Variants of a minibinder against a 4-oxalocrotonate tautomerase-like protein

The target is a 4-oxalocrotonate tautomerase-like domain-containing protein from Actinomycetes.

Target sequence: MPHVTIQHFPKSLTAEQRSRLVEQVTAAVREAFEVEERVISIALAPVPPEDWDARVYQPEIAAHREELAKAPGY

Starting binder: SNKAEKKAEKLAKKGLKGIFSIKVEMEDENGEIIATIYAELLMAEDEDTGEDEYAFLFNMSKKEPISDKKIKKLEKSFMKIMIDFLKQ

Folding the sequences together gives this model.
């Protein structure tokens, strides 16, 4: 089951623009993973510029550190 | 110094900022993550030319084989979606 998070800079979207974005992403994911549309979840959120560094940097660092800290006996 | 190293330094100095991202977390029937895909469009204005500079990042982590053809198609689709979003 694909869980999709779409984040974008603060921009006013019409209802049509929002629907089109969701439809385009849904179609791309459905085709790539050959799943039914109804099992795809999409969260769409504007993100302030100050949050972009923490969002991008923190997940990459956490993933690498988890792998490095995964030693036997802990 | 090579061109890739100089470009990375120039992009960092220009403060490329994320403006659009799509993250996909694929779960199997047991709730285990079998693939994570992260795509991001970044932008900075080039003060020397007045033109916008763009960078596109596409990263994938997977536990099981996924077709290279499907991944390339997804990458192209996400890039087009993000660029079309900018044109609105």
């Amino acid at each position: 089951m694909p869980h999709v998070t779409i984040q974008h800079f603060p921009k006013s979207l019409t209802a049509e623009q929002r629907s089109r974005l969701v439809e385009q992403v849904t179609a791309a994911v459905r085709e790539a993973f050959e799943v039914e549309e109804r099992v795809i979840s999409i969260a769409l959120a504007p993100v302030p510029p100050e949050d972009w560094d923490a969002r991008v940097y923190q997940p990459e660092i956490a993933a690498h550190r988890e792998e490095l800290a995964k030693a036997p006996g802990y | 110094s090579n061109k890739a190293e100089k470009k990375a330094e120039k992009l960092a100095k220009k403060g490329l900022k994320g403006i659009f991202s799509i993250k996909v977390e694929m779960e199997d029937e047991n709730g285990e993550i079998i693939a994570t895909i992260y795509a991001e469009l970044l932008m900075a204005e080039d003060e020397d030319t007045g033109e916008d500079e763009y960078a596109f990042l596409f990263n994938m982590s997977k536990k099981e084989p996924i077709s290279d053809k499907k991944i390339k198609k997804l990458e192209k689709s996400f890039m087009k979606i993000m660029i079309d979003f900018l044109k609105q």

All structures are computer models, and all effects on binding are predicted from them rather than measured.

1. The binder mutations I22L and Y38E are together predicted to be harmful, so the starting design remains the parent, the best design so far. In the binder's first strand, I22 rests against target V25, and leucine reaches I6 as well. In the second strand, Y38 grazes target V56, whereas glutamate finds no lasting partner. Either the altered branching at 22 or the exchange of a ring for a charge at 38 could be responsible.

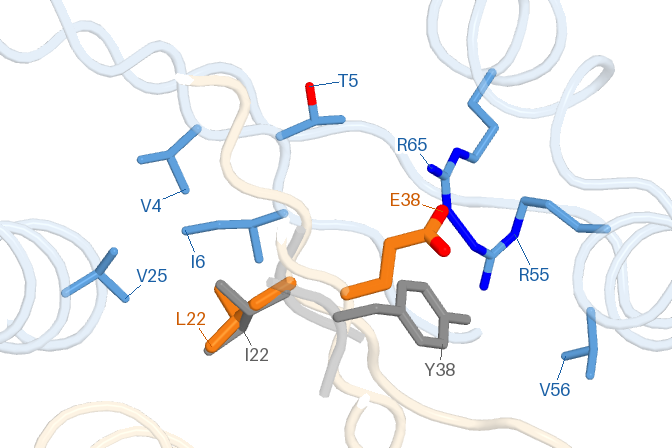
I22L and Y38E near target I6, V25 and V56, with old side chains gray, new ones orange and target residues blue. In every panel, a dashed line is a polar contact in that particular model; the text follows the consensus of the predictions, so the two can differ.

2. A12L leaves predicted binding about the same. Alanine in the binder's first helix makes no lasting contact, while the longer leucine reaches target Y57. Elsewhere, binder Q88 loses its hydrogen bond to target Q17, which may offset the added packing. The parent is kept.

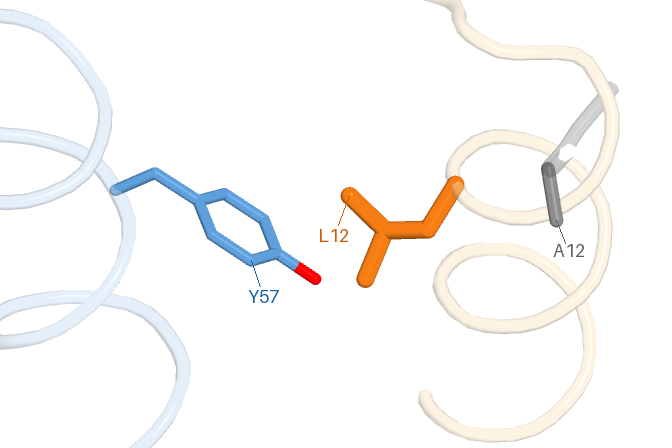
A12L beside target Y57, with the old binder superimposed on the new pose.

3. I19V is predicted to be harmless, but brings no gain and is set aside. Both residues lie against target F9 and form a main-chain hydrogen bond with it, so this first-strand position appears able to spare a carbon.

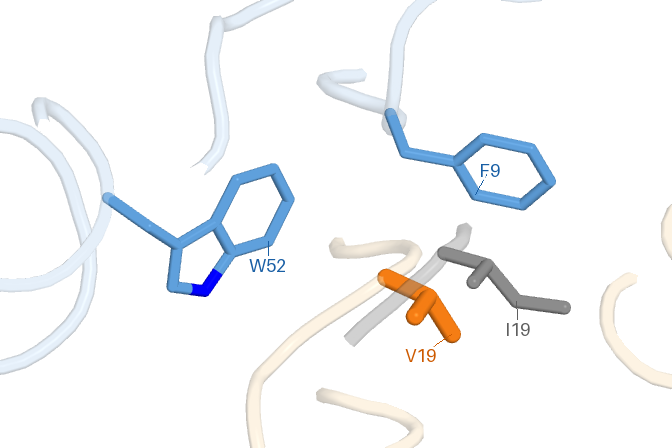
I19V with target F9 and W52.

4. With E25Q, predicted binding is essentially unchanged, and the parent stays. This first-strand residue pairs with target H3 through the backbone, as glutamate or as glutamine. Removing the charge while keeping a polar tip seems to accomplish little.

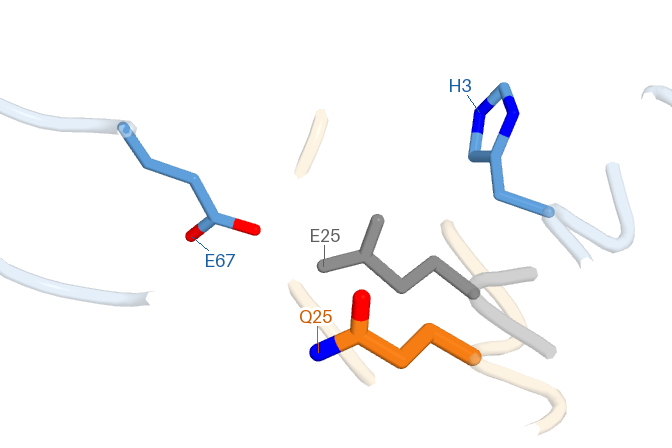
E25Q with target H3 and E67.

5. E25L is predicted to be helpful, and this candidate becomes the parent. Leucine keeps the backbone bond to target H3 and adds no contact of its own, although nearby binder K23 now lies against target E60. The contacts do not fully explain the gain. Since glutamine makes no difference, leucine's nonpolar character or its suitability for a strand is a likelier cause than loss of charge alone.

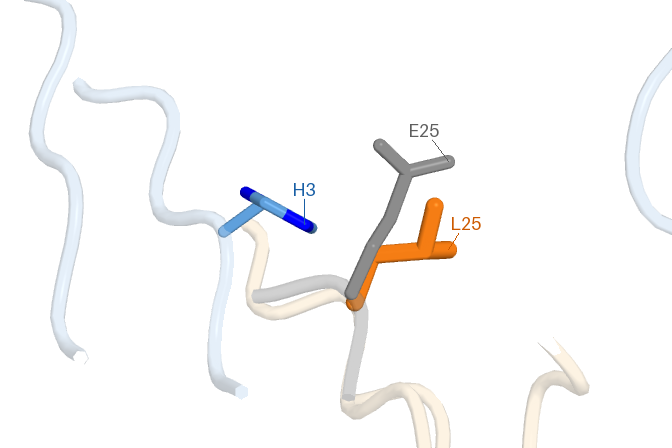
E25L beside target H3.

6. Combining A8E with F85Y makes predicted binding weaker, and neither is kept. Glutamate in the first helix reaches target Y57, which alanine does not. In the second helix, F85 nestles among target H8, K11, L13 and L21; tyrosine adds a hydrogen bond to the backbone of target F9 but loses touch with L21. Burying a hydroxyl may cost more than that bond repays, though the new charge at 8 could equally be at fault.

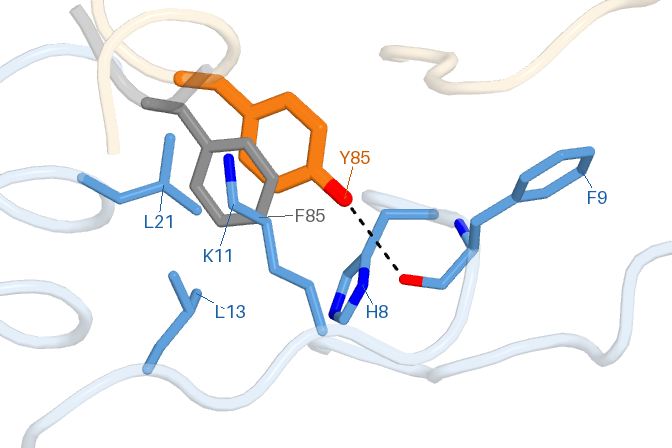
F85Y among target H8, F9, K11, L13 and L21.

7. The loop mutations D28M and Q88E are jointly predicted to be harmless. Aspartate 28 has no stable partner, and methionine only brushes target M1. At the binder's C terminus, glutamate trades glutamine's hydrogen bond to target Q17 for a salt bridge with R20. One polar interaction plausibly substitutes for the other, and the parent is unchanged.

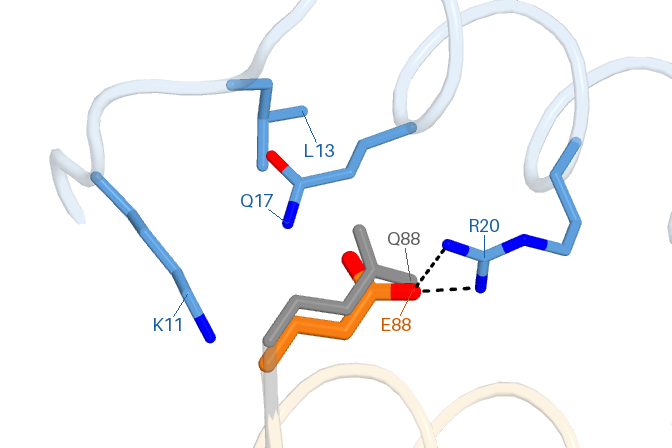
Q88E with target K11, Q17 and R20.

8. L86Y is predicted to be harmful and is dropped. This second-helix leucine scarcely meets target K11, whereas tyrosine lies against target F9 and makes a backbone hydrogen bond to K11. These added contacts do not account for the result; the larger, more polar ring may be awkward to accommodate.

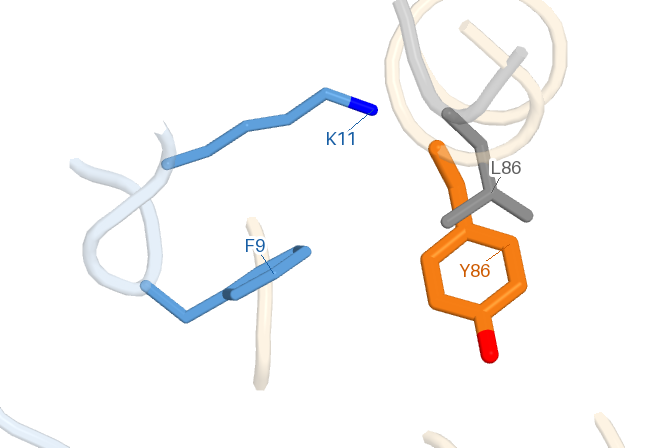
L86Y beside target F9 and K11.

9. Predicted binding is stronger with I19A, which passes into the parent. Alanine preserves the backbone bond and packing with target F9 and also touches W52. Binder L16, S21 and Y38 gain contacts with target F9, W52 and V56, respectively, while binder I22 loses target V25. Given that valine makes no difference here, removing the branched side chain may be what lets the surrounding surfaces settle closer.

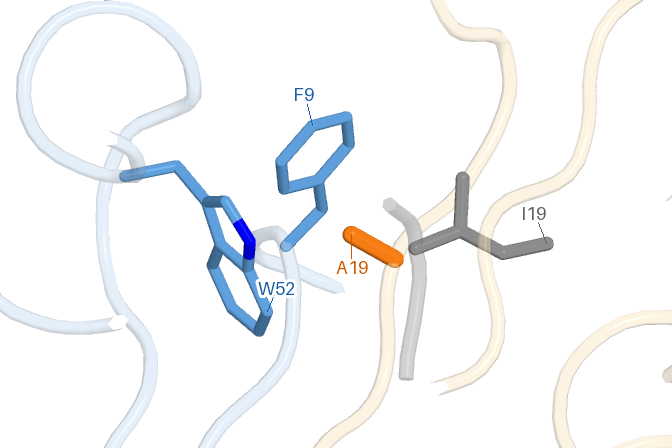
I19A with target F9 and W52.

10. L25M has little effect on predicted binding, so leucine stays. The backbone bond to target H3 persists, and binder L57 picks up a contact with target I61. The tie fits the idea that position 25 favors a nonpolar side chain without demanding one exact shape.

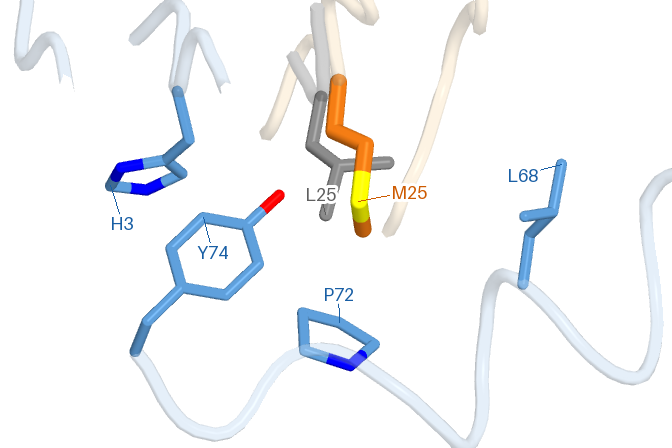
L25M with target H3, L68, P72 and Y74.

11. I22Y makes predicted binding far weaker and is rejected. The parent's isoleucine touches target I6; tyrosine touches both I6 and V25, but binder F78 loses its contact with target A28. A bulky ring with a polar tip probably crowds the nonpolar space between the target's strand and helix, disturbing the binder's second helix.

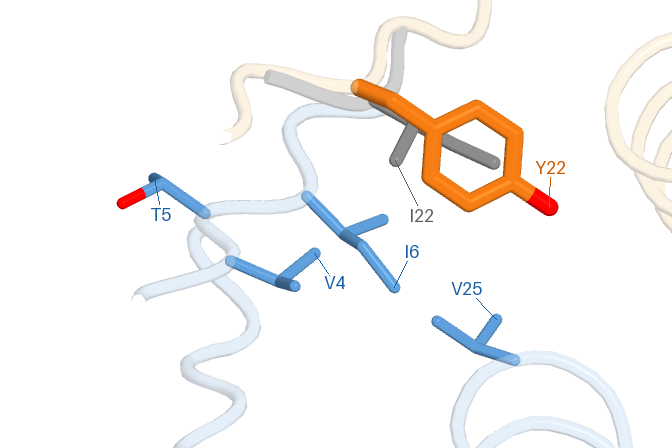
I22Y among target V4, T5, I6 and V25.

12. E5M with Q88M is predicted to be harmless. In the first helix, E5 only skims target Y57 and I61, while methionine lies against I61, R65 and L68. Methionine 88 gains target L13 but gives up the hydrogen bond to Q17, and binder E40 loses its bond to target W52. Extra nonpolar packing may simply balance the lost polar interactions, and neither mutation is retained.

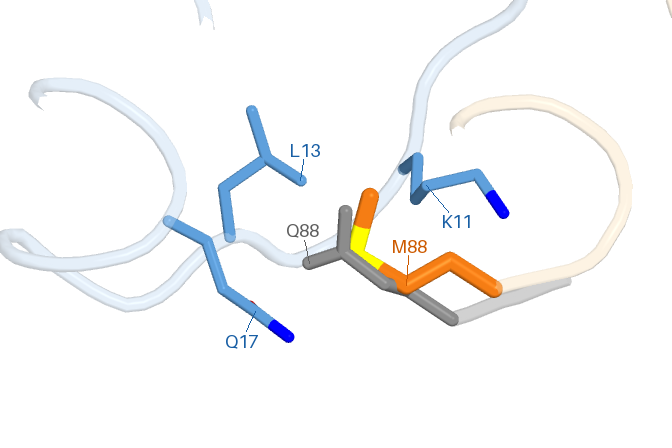
Q88M with target K11, L13 and Q17.

13. The candidate carrying K23H and Q88S is predicted to bind about as well as the parent, which stays. In the first strand, histidine replaces lysine's salt bridge to target E60 with a hydrogen bond. The short serine loses target Q17 but adds a hydrogen bond to K11, and binder Y38 parts from target V56. The exchanges appear roughly even.

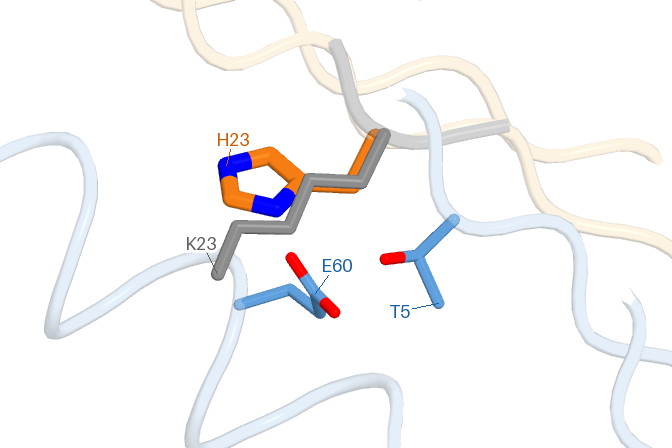
K23H, from the double mutant, with target T5 and E60.

14. K23H alone is also predicted to be harmless and is not adopted. Histidine keeps the backbone bond to target T5 and still lies against E60, but the salt bridge is gone, as is the packing of binder E40 against target W52. The charge pair at position 23 therefore seems dispensable.

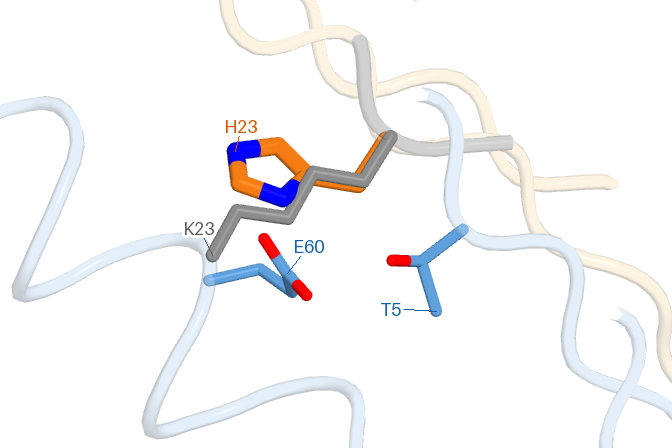
K23H alone with target T5 and E60.

15. I81L leaves predicted binding where it is, and isoleucine is kept. Either isomer rests against target Q24 and V25 from the binder's second helix, although binder Y38 loses touch with target V56 in this candidate. This meeting of helices apparently tolerates a change in branching.

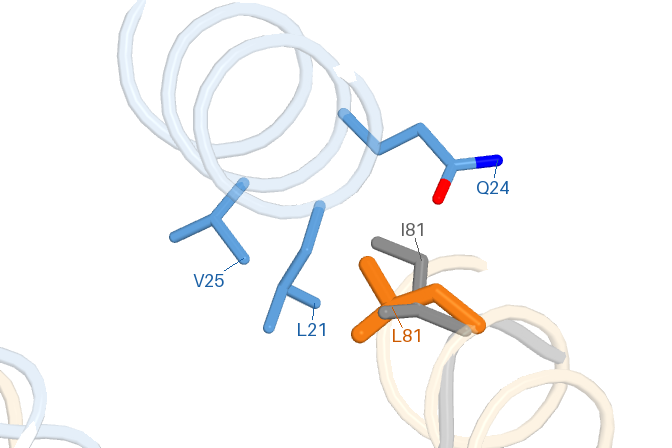
I81L with target L21, Q24 and V25.

16. A12L and F20I together are predicted to be helpful, and both enter the parent. Unlike alanine, leucine 12 reaches target D53 and Y57, and binder A8 and E9 also engage Y57. In the first strand, isoleucine 20 keeps phenylalanine's contact with target I6 and exchanges L21 for H8. Binder I22 regains target V25, while binder Y38 loses target V56. A12L alone is neutral in an earlier parent, which hints that the smaller residue at 20 matters, but F20I is not tested alone and the two may cooperate.

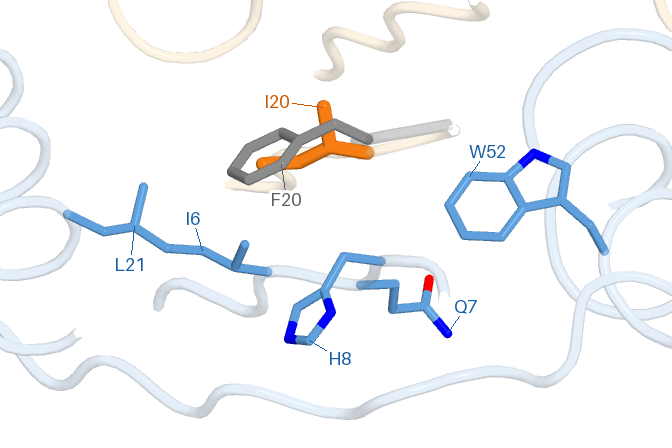
F20I among target I6, H8 and L21.

17. With I20L, predicted binding hardly moves, so isoleucine remains. Leucine touches the same target residues, I6 and H8. Among several shifts elsewhere, binder S21 gains a hydrogen bond to target Q7 while binder A19 loses its backbone bond to target F9. Either aliphatic isomer seems to fill position 20 adequately.

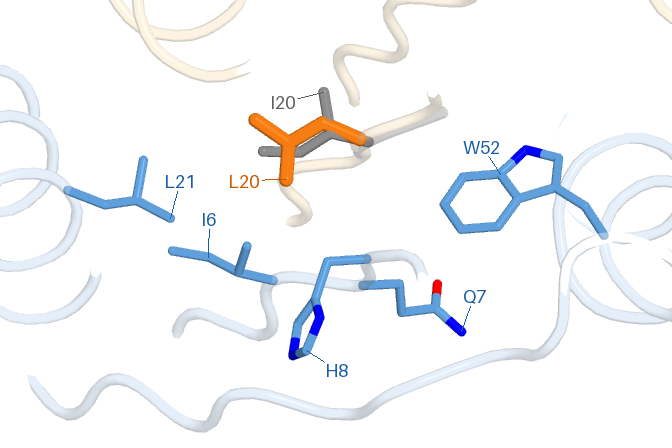
I20L among target I6, Q7 and H8.

18. E5K with E27D is predicted to be harmless, and the parent is retained. Lysine 5 still meets target I61 but forfeits glutamate's salt bridge with R65. In the first strand, the shorter aspartate 27 stops packing against target H3, yet keeps the hydrogen bonds to H3 and M1 and adds another to the M1 backbone. Neither loss appears decisive, though the two mutations could mask each other.

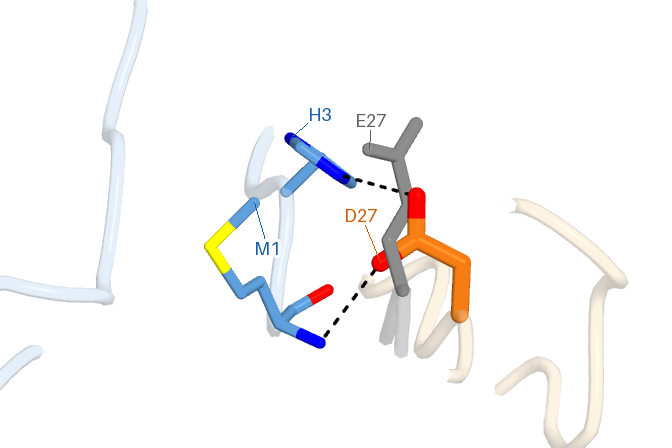
E27D with target M1 and H3.

The best design overall is candidate 16, which carries A12L, I19A, F20I and E25L. Its predicted binding is far stronger than that of the starting design, and its interface is modelled with confidence.

Best design: SNKAEKKAEKLLKKGLKGAISIKVLMEDENGEIIATIYAELLMAEDEDTGEDEYAFLFNMSKKEPISDKKIKKLEKSFMKIMIDFLKQ

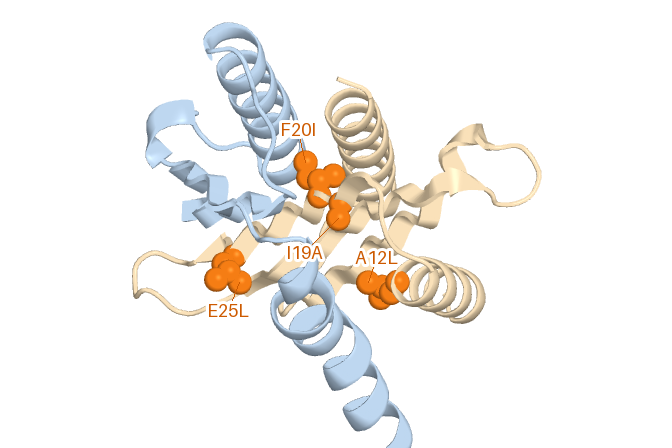
The whole complex, with the target pale blue, the binder pale orange and side chains that differ from the start as orange spheres.

The predictions favor a binder whose first strand pairs with the target's N-terminal segment, through backbone bonds from positions 19, 21, 23, 25 and 27 to target F9, Q7, T5, H3 and M1. Along that strand they favor a small residue at 19, a medium aliphatic one at 20, isoleucine at 22, and leucine or methionine at 25. Positions 23 and 27 accept the polar alternatives tried.

Two binder helices complete the modelled interface. In the first, A8, E9 and L12 gather around target Y57, with leucine 12 favored in company with isoleucine 20. In the second, nonpolar L74, F78, I81 and F85 cover the target helix from L21 to A32, while K70 and K73 pair with target E34 and E31; of these, only 81 and 85 are varied. Beyond this helix, binder position 88 tolerates charged, polar and nonpolar side chains.

The predictions disfavor tyrosine at binder position 22 most strongly, and also tyrosine at 86 and the pairs I22L with Y38E and A8E with F85Y. On this target they tend to reward compact, nonpolar side chains along the paired strand, and extra contacts from a bulkier residue are no assurance of stronger predicted binding.